# Reading a Nanobody Interface on a Streptomyces SDR Oxidoreductase

Target, an SDR family oxidoreductase from Streptomyces (possibly one domain of it): MSEQRVVLVTGGGTGIGAATARVLRTAGHQVVISGRRPEPLRRVAEETGALAHPSDVADPEAVRELVEATATAYGRLDGVVLNAGIGRGGAVGDTTAEDWEELIRTNLTGPFLLLRAAGGQQMRQR

Starting binder, a nanobody of 114 residues: QVQLVETGGGLVQPGGSLRLSCTASGFTFSSKDMTWYRQAPGKQRELVAVINAIDNKGNYTDSVRGRFTISRDNTKNMVYLQMNSLKPEDTAVYYCNVFGPFSWGQGTQVTVSS

Predicted complex (target, then binder):
């Protein structure tokens, strides 16, 4: 409790992301939540006091802006909770190439872009 | 329902000052971080300043740090942006906000020109 942290939570509008934001805010930390859908984010922000920044983590420009906005809002970035992700069920033969590309963008490319951007920000904070 | 009303904009010469005000209603004001955004012509809306509800510290985007000061008055449900040493690049519509960029009022126009 002696040091307040700044944490970015992706996928923060629902499920585990929303619960994580709630726990971090209750513990006295500053939280930025992101996700593609604004309305779930608004709801969590109103409930917890977290700052919402709607963003598509698969977009490199959006990721850079998200990390920059977090640092602008609270002066630092201490951690990232990489929660955003999607799933698609069904037989392999029914999965289109476009469905597969979306899964990879959201579940793999996005987390990489965030780790890269957050690491750069933390190096600058030293 | 959240309502945010910005006032205090205007035309000012470079190097001048303005104080923006925002009246807030529809939520528990004193426990929420408050923000200012701006949108310059042809640009995307950008976060300018945040005031932290817990310790009332302000944080700022680099281009305004040292020149702008965000503050609040919890007894009046108001947030302010004191803007000093204004430059032409500060010309924009300024919006106050809470929770993030979901809904916007009319904003208040700031124009810095000789």
């Amino acid at each position: 409790m002696s040091e307040q942290r700044v944490v970015l939570v992706t996928g923060g509008g629902t499920g585990i992301g929303a619960a994580t934001a709630r726990v971090l805010r209750t513990a006295g930390h500053q939280v930025v939540i992101s996700g593609r859908r604004p309305e779930p984010l608004r709801r969590v922000a109103e409930e917890t006091g977290a700052l919402a920044h709607p963003s598509d983590v698969a977009d490199p420009e959006a990721v850079r802006e998200l990390v920059e906005a977090t640092a602008t809002a609270y002066g630092r970035l201490d951690g990232v909770v990489l929660n955003a992700g999607i799933g698609r069920g069904g037989a392999v033969g029914d999965t289109t190439a476009e469905d597969w590309e979306e899964l990879i963008r959201t579940n793999l490319t996005g987390p990489f872009l965030l780790l890269r951007a957050a690491g750069g920000q933390q190096m600058r904070q030293r | 329902q959240v309502q945010l009303v910005e006032t205090g904009g205007g035309l000012v010469q470079p190097g001048g000052s303005l104080r923006l005000s925002c009246t807030a209603s529809g939520f528990t004001f004193s426990s929420k971080d408050m923000t200012w955004y701006r949108q310059a012509p042809g640009k995307q809306r950008e976060l300018v300043a945040v005031i932290n509800a817990i310790d009332n510290k302000g944080n700022y985007t680099d281009s305004v740090r040292g020149r702008f000061t965000i503050s609040r008055d919890n007894t009046k449900n108001m947030v302010y942006l004191q803007m000093n040493s204004l430059k032409p690049e500060d010309t924009a519509v300024y919006y106050c906000n809470v929770f993030g960029p979901f809904s916007w009022g009319q904003g208040t126009q700031v124009t810095v020109s000789s």

Residues are numbered sequentially along each chain. SDR enzymes typically bind a nicotinamide cofactor on a fold of strands flanked by helices. The structures and the outcomes discussed here are all computed predictions, judged at the binding interface; nothing has been measured.

## The site and the starting contacts

Where does the starting nanobody sit? On the target, its footprint takes in helix residues Pro38, Leu41, Arg42, Ala45, Glu46, Thr72, Ala73 and Tyr74, strand residues Gln30 and Ala52, and the loop residue Pro54.

All three binder loops take part. In CDR1, Asp33 hydrogen-bonds to target Tyr74 and packs against it. In CDR2, Asn52 hydrogen-bonds to Gln30, while Val50 and Asn59 lie against Ala73, with Asn59 also touching Tyr74. Framework Leu47 covers Thr72 and Ala73. In CDR3, Phe99 rests on Ala45 and Glu46, Pro101 meets Pro54, and Phe102 spreads over Pro38, Leu41, Arg42, Ala52 and Pro54. The backbone of residue 99 also hydrogen-bonds with the backbone of Ala52.

Each mutant below is compared with the template, meaning the best design so far. A change that improves the prediction enters the template; any other is dropped.

## CDR1, facing Tyr74 and Glu46

Q: What happens to binding of the target when the binder carries Asp33 to Met in CDR1?

A: Binding probably deteriorates, by a large margin, and the template stays as it is. Asp33 hydrogen-bonds to target Tyr74 and packs on it. With Met33, the model finds no placement on the target that can be trusted, so there are no new contacts to read. A likely reason is that Met, uncharged and nonpolar, cannot replace the polar partnership with Tyr74.

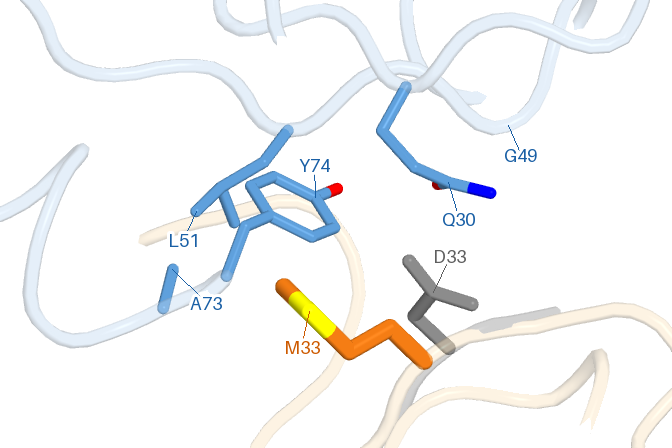
Asp33 to Met, with the old side chain in gray, the new one in orange and target residues Gln30, Gly49, Leu51, Ala73 and Tyr74 in blue. Here and below, any dashes link polar atoms that lie close in one sampled model; some don't hold up in repeat predictions, and the text doesn't count them.

Q: True or false: Lys32 to Tyr, also in CDR1, would boost the binder's affinity for the target.

A: True; predicted affinity goes up, and Tyr32 joins the template. Lys32 only grazes target Glu46, despite the opposite charges. Tyr32 packs on Glu46 and Gly49, and its side chain hydrogen-bonds to the backbone of Glu46. The broad aromatic ring probably makes better use of this surface than the flexible Lys chain does.

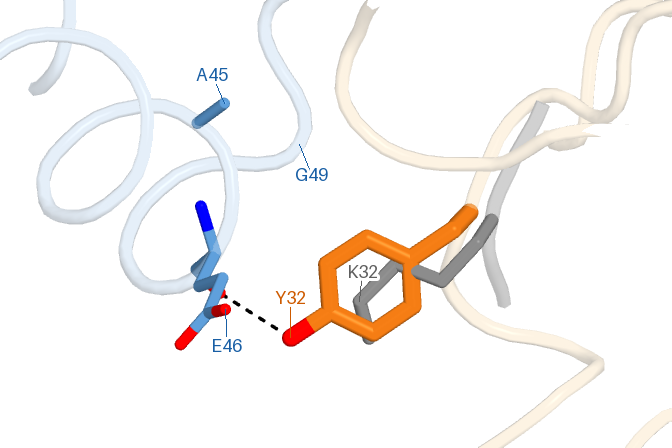
Lys32 to Tyr, beside target residues Ala45, Glu46 and Gly49.

## CDR3 and CDR1 around Ala45 and Glu46

Q: Does Phe99 to Val in CDR3 hurt the binder's binding?

A: Yes, it is predicted to hurt binding badly, and the template keeps Phe99. That residue packs on target Ala45 and Glu46, while its backbone pairs with the backbone of Ala52. The Val99 mutant gives no dependable pose. Val is smaller and has no ring, so it probably covers too little of the surface that Phe99 occupies.

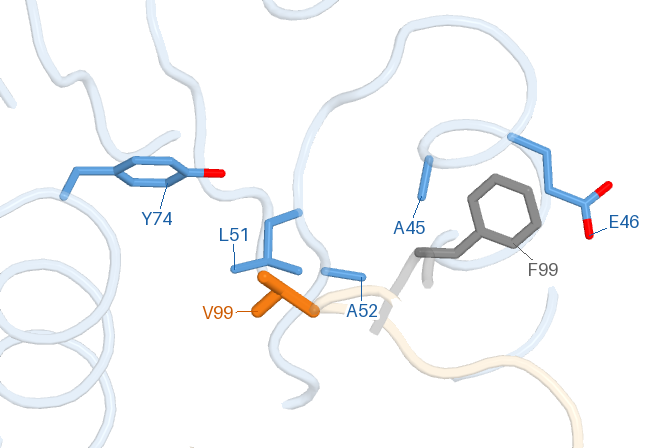
Phe99 to Val, laid onto the earlier design's pose, with target residues Ala45, Glu46, Leu51, Ala52 and Tyr74.

Q: State whether Pro101 to Arg, further along CDR3, is favourable or unfavourable for binding.

A: Unfavourable, and strongly so in the prediction; the change is dropped. Pro101 packs on target Pro54, one compact nonpolar residue against another. Once Arg101 takes its place, the mutant's position on the target can no longer be modelled with confidence. The long, charged Arg side chain is probably a poor substitute at this nonpolar contact.

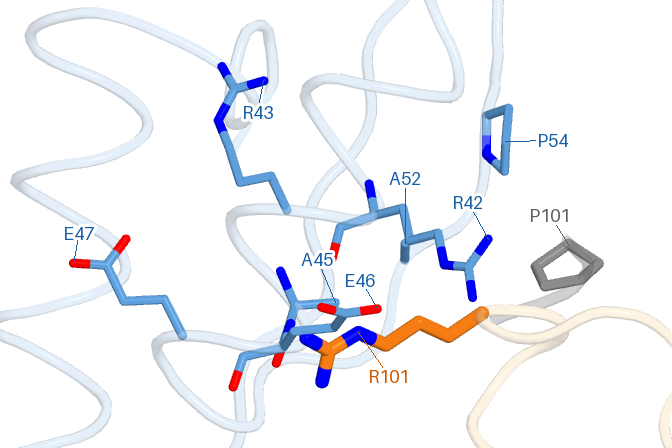
Pro101 to Arg, laid onto the earlier design's pose, with target residues Arg42, Arg43, Ala45, Glu46, Glu47, Ala52 and Pro54.

Q: The template now has Tyr32 in CDR1. Does Tyr32 to Phe reduce the binder's affinity for the target?

A: No, the prediction leaves it about as it is, and the template keeps Tyr32. Phe has the same ring without the hydroxyl, so the hydrogen bond to the backbone of target Glu46 goes. The packing on Glu46 goes too, while that on Gly49 remains. The inference is that the aromatic ring matters more here than the hydrogen bond.

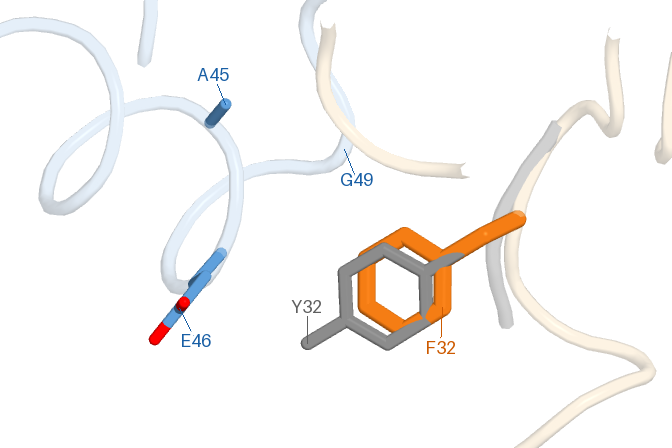
Tyr32 to Phe, beside target residues Ala45, Glu46 and Gly49.

Q: What happens to binding of the target when the binder carries Phe99 to Leu?

A: Binding probably deteriorates, again by a large margin, so Phe99 stays. In the template it lies against target Ala45 and Glu46. Leu is greasy and larger than Val, yet this mutant also lacks a pose worth trusting. Nonpolar character alone does not seem to be enough; the flat aromatic ring is the feature that Leu and Val both lack.

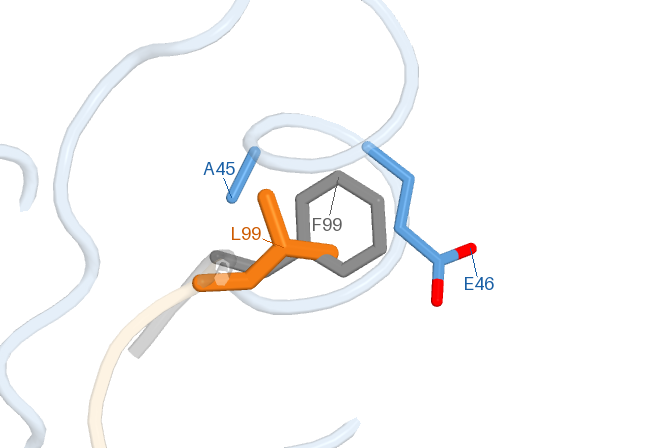
Phe99 to Leu, beside target residues Ala45 and Glu46.

Q: True or false: Phe99 to Tyr would boost the binder's affinity for the target.

A: True; affinity is predicted to go up, and Tyr99 enters the template. Its own listed contacts do not change: it packs on target Ala45 and Glu46, and its backbone still pairs with Ala52. Elsewhere, binder Thr35 now packs on target Leu51. The kept ring fits with the pose surviving, but the contacts do not fully explain why the added hydroxyl helps.

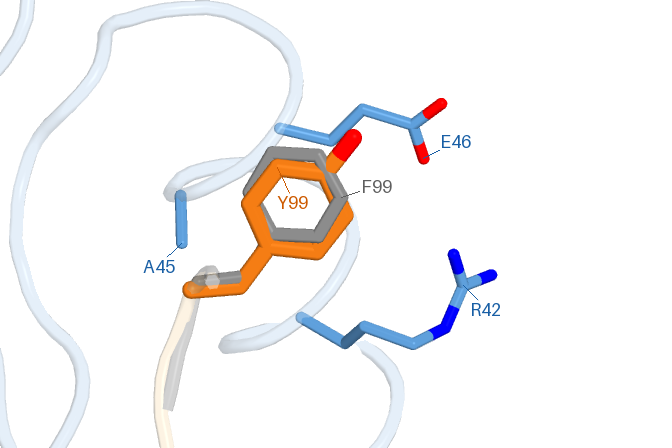
Phe99 to Tyr, beside target residues Arg42, Ala45 and Glu46.

## From Tyr74 across CDR3 to Gln30

Q: Does Asp33 to Glu in CDR1 hurt the binder's binding?

A: Yes, severely, according to the prediction, and Asp33 remains. It hydrogen-bonds to target Tyr74 in the template. Glu has the same negative charge, but the mutant yields no reliable pose. Since Glu is one carbon longer, the likely reading is that size matters here as well as charge.

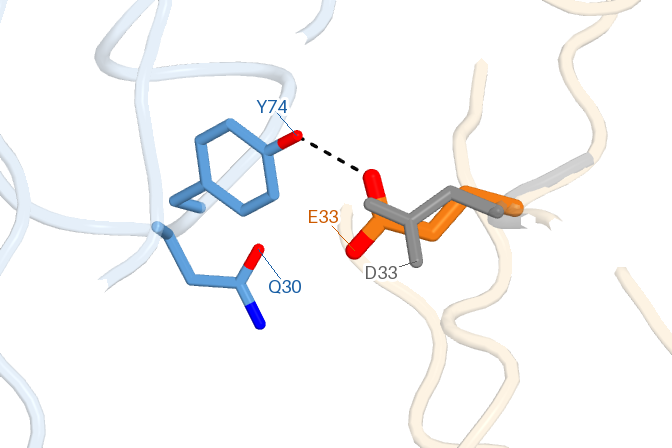
Asp33 to Glu, beside target residues Gln30 and Tyr74.

Q: State whether Tyr99 to Arg in CDR3 is favourable or unfavourable for binding.

A: Unfavourable, with a large predicted loss; the template keeps Tyr99. The aromatic side chain packs on target Ala45 and Glu46. Arg could in principle attract the negative charge of Glu46, yet the model cannot settle the mutant on the target. Opposite charge probably does not make up for losing the ring.

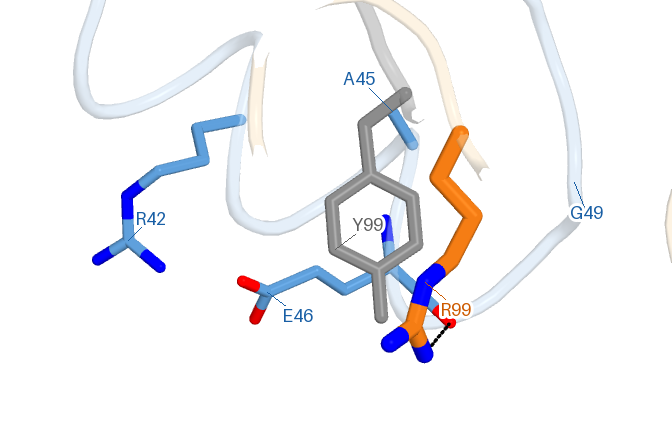
Tyr99 to Arg, beside target residues Arg42, Ala45, Glu46 and Gly49.

Q: Does Gly100 to Asn, next door in CDR3, reduce the binder's affinity for the target?

A: Yes, it is predicted to reduce it greatly, and Gly100 stays. Gly100 makes only slight contact with target Leu51 and Ala52, so little seems to be at stake. Even so, no convincing pose emerges for Asn100. Gly has no side chain, and there may simply be no room for one this close to the target.

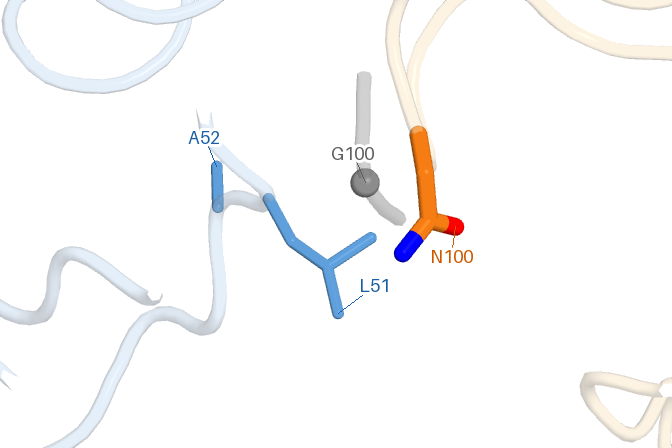
Gly100 to Asn, beside target residues Leu51 and Ala52.

Q: What happens to binding of the target when the binder carries Asn52 to Gln in CDR2?

A: Binding probably improves, and Gln52 becomes part of the template. In the current template, Asn52 makes only light contact with target Gln4, Gln30 and Tyr74. Gln52 hydrogen-bonds to Gln30 and packs on both Gln30 and Tyr74. Gln carries the same amide group on a chain one carbon longer, and that extra reach probably secures the contacts.

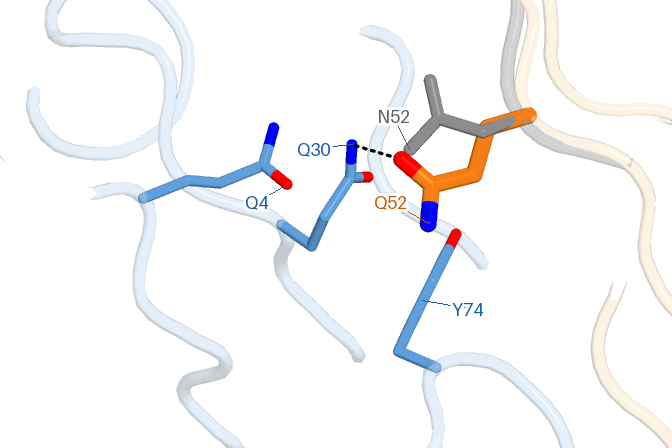
Asn52 to Gln, beside target residues Gln4, Gln30 and Tyr74.

## CDR3 and CDR1 beside Glu46 and Gly49

Q: True or false: Tyr99 to Leu would boost the binder's affinity for the target.

A: False; affinity is predicted to go down sharply, and Tyr99 stays. It packs on target Ala45 and Glu46, with its backbone paired to Ala52. Leu99 leaves the mutant without a credible pose, as it did when it replaced Phe99 in an earlier template. The missing aromatic ring remains the simplest explanation.

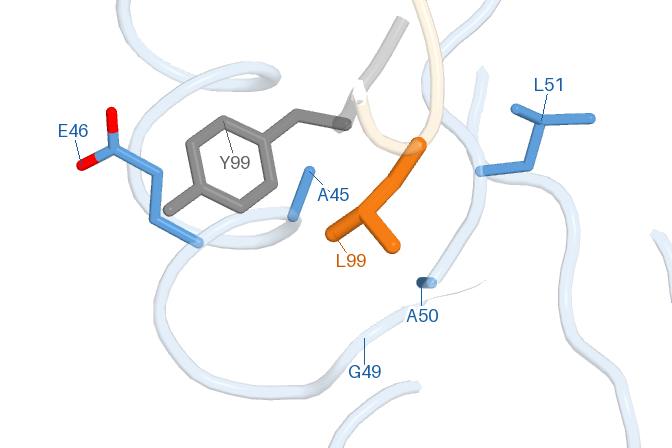
Tyr99 to Leu, beside target residues Ala45, Glu46, Gly49, Ala50 and Leu51.

Q: Does Tyr32 to Asn in CDR1 hurt the binder's binding?

A: Yes, it is predicted to hurt binding, and the change is not kept. Tyr32 packs on target Glu46 and Gly49 and hydrogen-bonds to the backbone of Glu46. Asn32 merely brushes Gly49. Two contacts elsewhere also disappear: binder Thr35 on target Leu51, and binder Leu47 on target Ala69. Asn is polar but small and has no ring, so it probably covers too little surface.

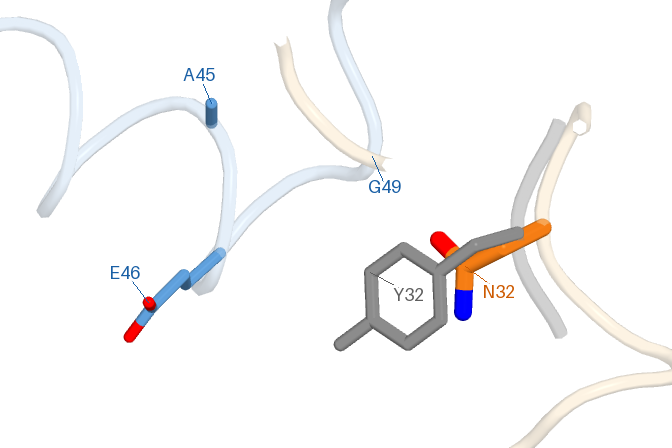
Tyr32 to Asn, beside target residues Ala45, Glu46 and Gly49.

Q: State whether Tyr32 to Gly is favourable or unfavourable for binding.

A: Unfavourable, in the prediction, so Tyr32 stays. Gly32 has no side chain and keeps no lasting contact with the target, where Tyr32 has both Glu46 and Gly49. Binder Asp33 gains packing on target Tyr74, but binder Thr35 loses its contact with Leu51. The gain at Asp33 apparently does not make up for the missing ring.

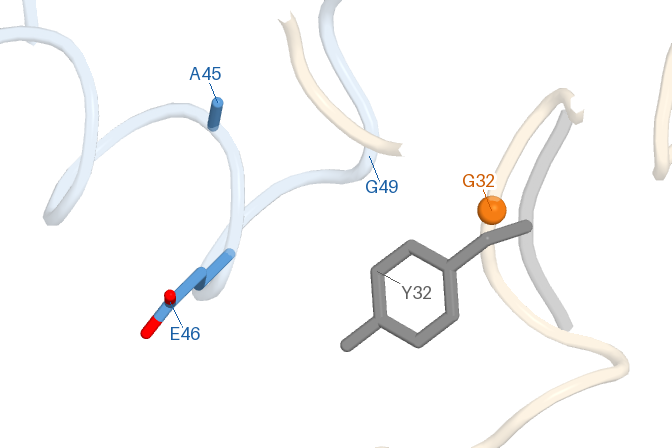
Tyr32 to Gly, beside target residues Ala45, Glu46 and Gly49.

## Phe102 over Pro38, Leu41 and Pro54

Q: Does Phe102 to Tyr in CDR3 reduce the binder's affinity for the target?

A: Yes, the prediction has it falling a long way, and Phe102 stays. The contacts alone would not suggest this. Tyr102 still packs on target Pro38, Leu41, Arg42, Ala52 and Pro54, and it adds a hydrogen bond to the backbone of Pro38. Binder Thr35 does lose Leu51, but that seems small beside the size of the drop. Perhaps a polar hydroxyl is costly in this mostly nonpolar setting.

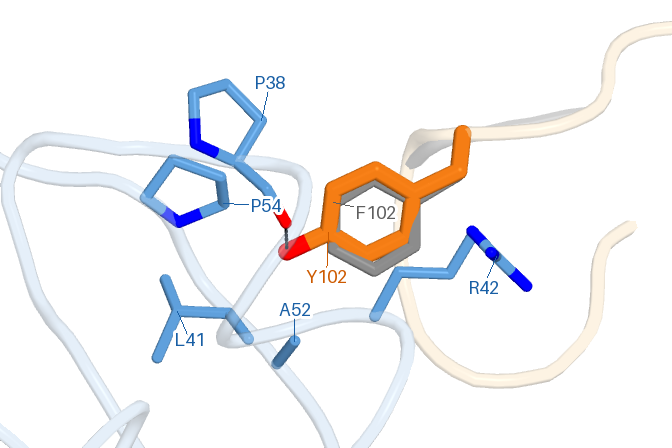
Phe102 to Tyr, beside target residues Pro38, Leu41, Arg42, Ala52 and Pro54.

Q: What happens to binding of the target when the binder carries Phe102 to Asp?

A: Binding probably deteriorates, and heavily; the template is unchanged. Phe102 touches more target residues than any other binder side chain. The Asp102 mutant has no pose firm enough to interpret. Asp is small and charged, so it probably can neither cover this surface nor suit its nonpolar parts, even with Arg42 close by.

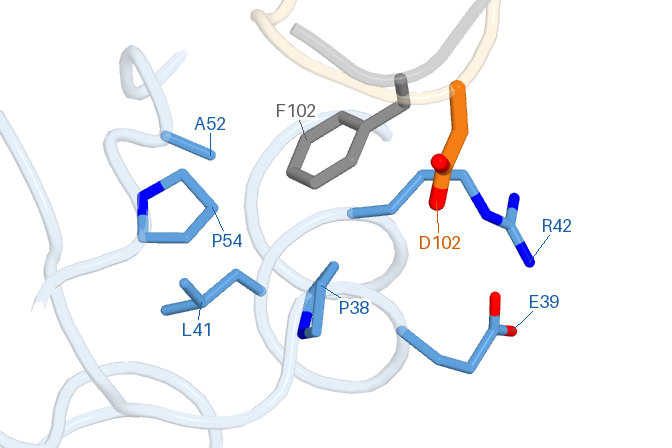
Phe102 to Asp, beside target residues Pro38, Glu39, Leu41, Arg42, Ala52 and Pro54.

## Positions 33, 99 and 32 beside the new CDR2

Q: With Gln52 now in the template, is it true or false that Asp33 to Glu would boost the binder's affinity for the target?

A: False; affinity is predicted to go down, and by a lot, so Asp33 stays. Its hydrogen bond to target Tyr74 is present in this template too, with Gln52 now packing on the same Tyr74. Glu33 once more leaves the model without a secure pose. The longer acid probably does not fit, whichever residue sits at position 52.

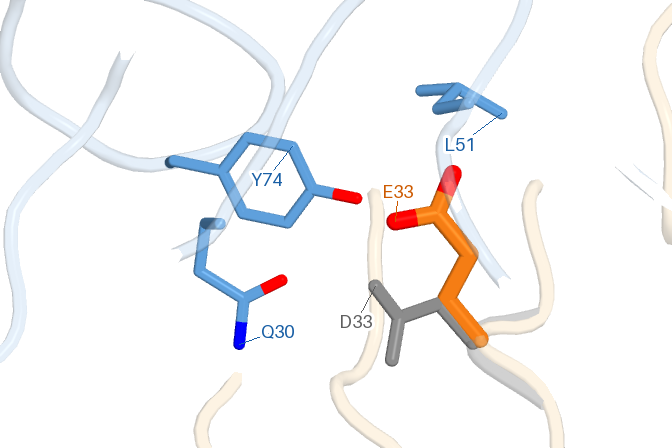
Asp33 to Glu, laid onto the earlier design's pose, with target residues Gln30, Leu51 and Tyr74.

Q: Does Tyr99 to His hurt the binder's binding?

A: Yes, and the predicted loss is large; Tyr99 stays. His99 still packs on target Glu46, and its backbone still pairs with Ala52, but the contact with Ala45 is gone. His does have an aromatic ring, though a smaller and more polar one. That may be why it falls short, although one lost contact hardly accounts for so large a drop.

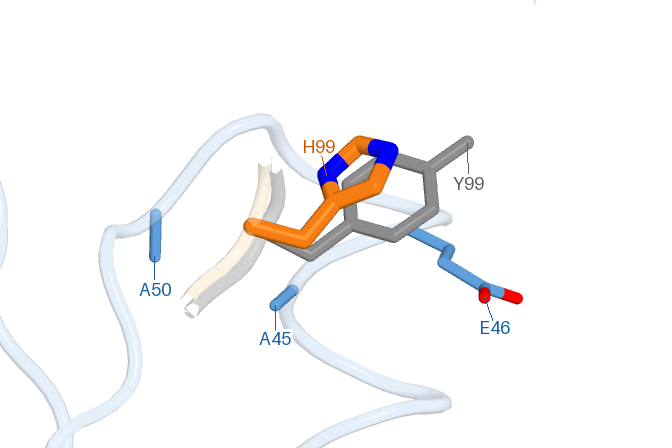
Tyr99 to His, beside target residues Ala45, Glu46 and Ala50.

Q: State whether Tyr32 to Arg is favourable or unfavourable for binding.

A: Unfavourable, by prediction, and the template keeps Tyr32. Arg32 still hydrogen-bonds to the backbone of target Glu46 and packs on Gly49, but it no longer packs on Glu46. Binder Thr35 also loses Leu51. As with the original Lys32, a positive charge near Glu46 does not seem to replace an aromatic ring.

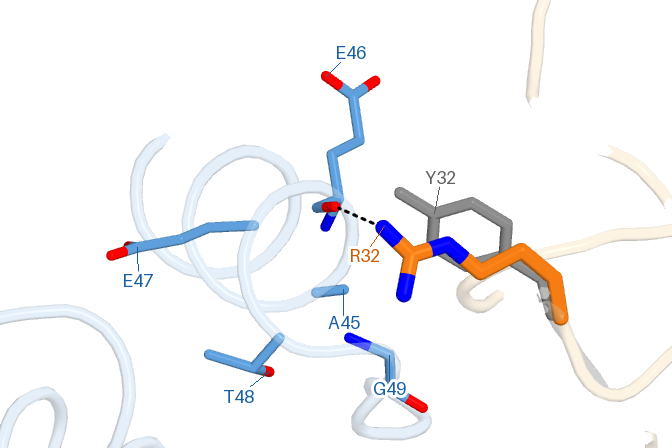
Tyr32 to Arg, beside target residues Ala45, Glu46, Glu47, Thr48 and Gly49.

## What this target wants from a binder

The best design overall is the last template, which carries Lys32 to Tyr, Phe99 to Tyr and Asn52 to Gln: QVQLVETGGGLVQPGGSLRLSCTASGFTFSSYDMTWYRQAPGKQRELVAVIQAIDNKGNYTDSVRGRFTISRDNTKNMVYLQMNSLKPEDTAVYYCNVYGPFSWGQGTQVTVSS

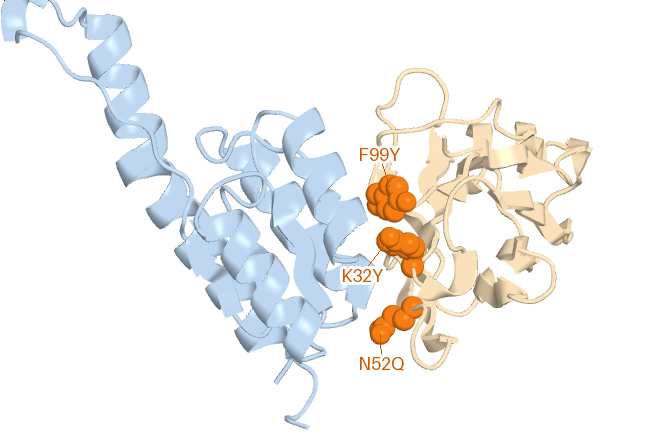
The whole final complex, with the target in pale blue, the binder in pale orange and the side chains that differ from the start as orange spheres.

It is predicted to bind far better than the starting nanobody, though confidence in its modelled interface is only moderate. What do the predictions favor?

CDR3 appears to carry the most weight. Position 99, against target Ala45 and Glu46, wants a large aromatic side chain: Tyr does better than Phe, while Val, Leu, Arg and His all fail badly. Position 102, over Pro38, Leu41, Arg42, Ala52 and Pro54, wants Phe itself, since both Tyr and Asp cost a great deal. Gly100 and Pro101 are best left alone, though each rests on a single mutant.

In CDR1, Asp33 looks exacting. Met lacks its charge and Glu exceeds its length, and neither is tolerated opposite Tyr74. Position 32, near Glu46 and Gly49, is more forgiving but prefers an aromatic ring. Tyr and Phe are about equal there, while Lys, Arg, Asn and Gly are all weaker.

In CDR2, position 52 favors an amide with enough reach to hold Gln30 and Tyr74, so Gln is preferred to Asn, the only other residue seen there. Thr35, Leu47, Val50 and Asn59 also touch the target, but no mutant tests them directly.

The changes to avoid, then, are small or charged side chains at the aromatic positions, any change of length at Asp33, and added bulk at Gly100. Tyr102 leaves a last caution: a mutant can keep its packing, gain a hydrogen bond and still be predicted to bind far worse.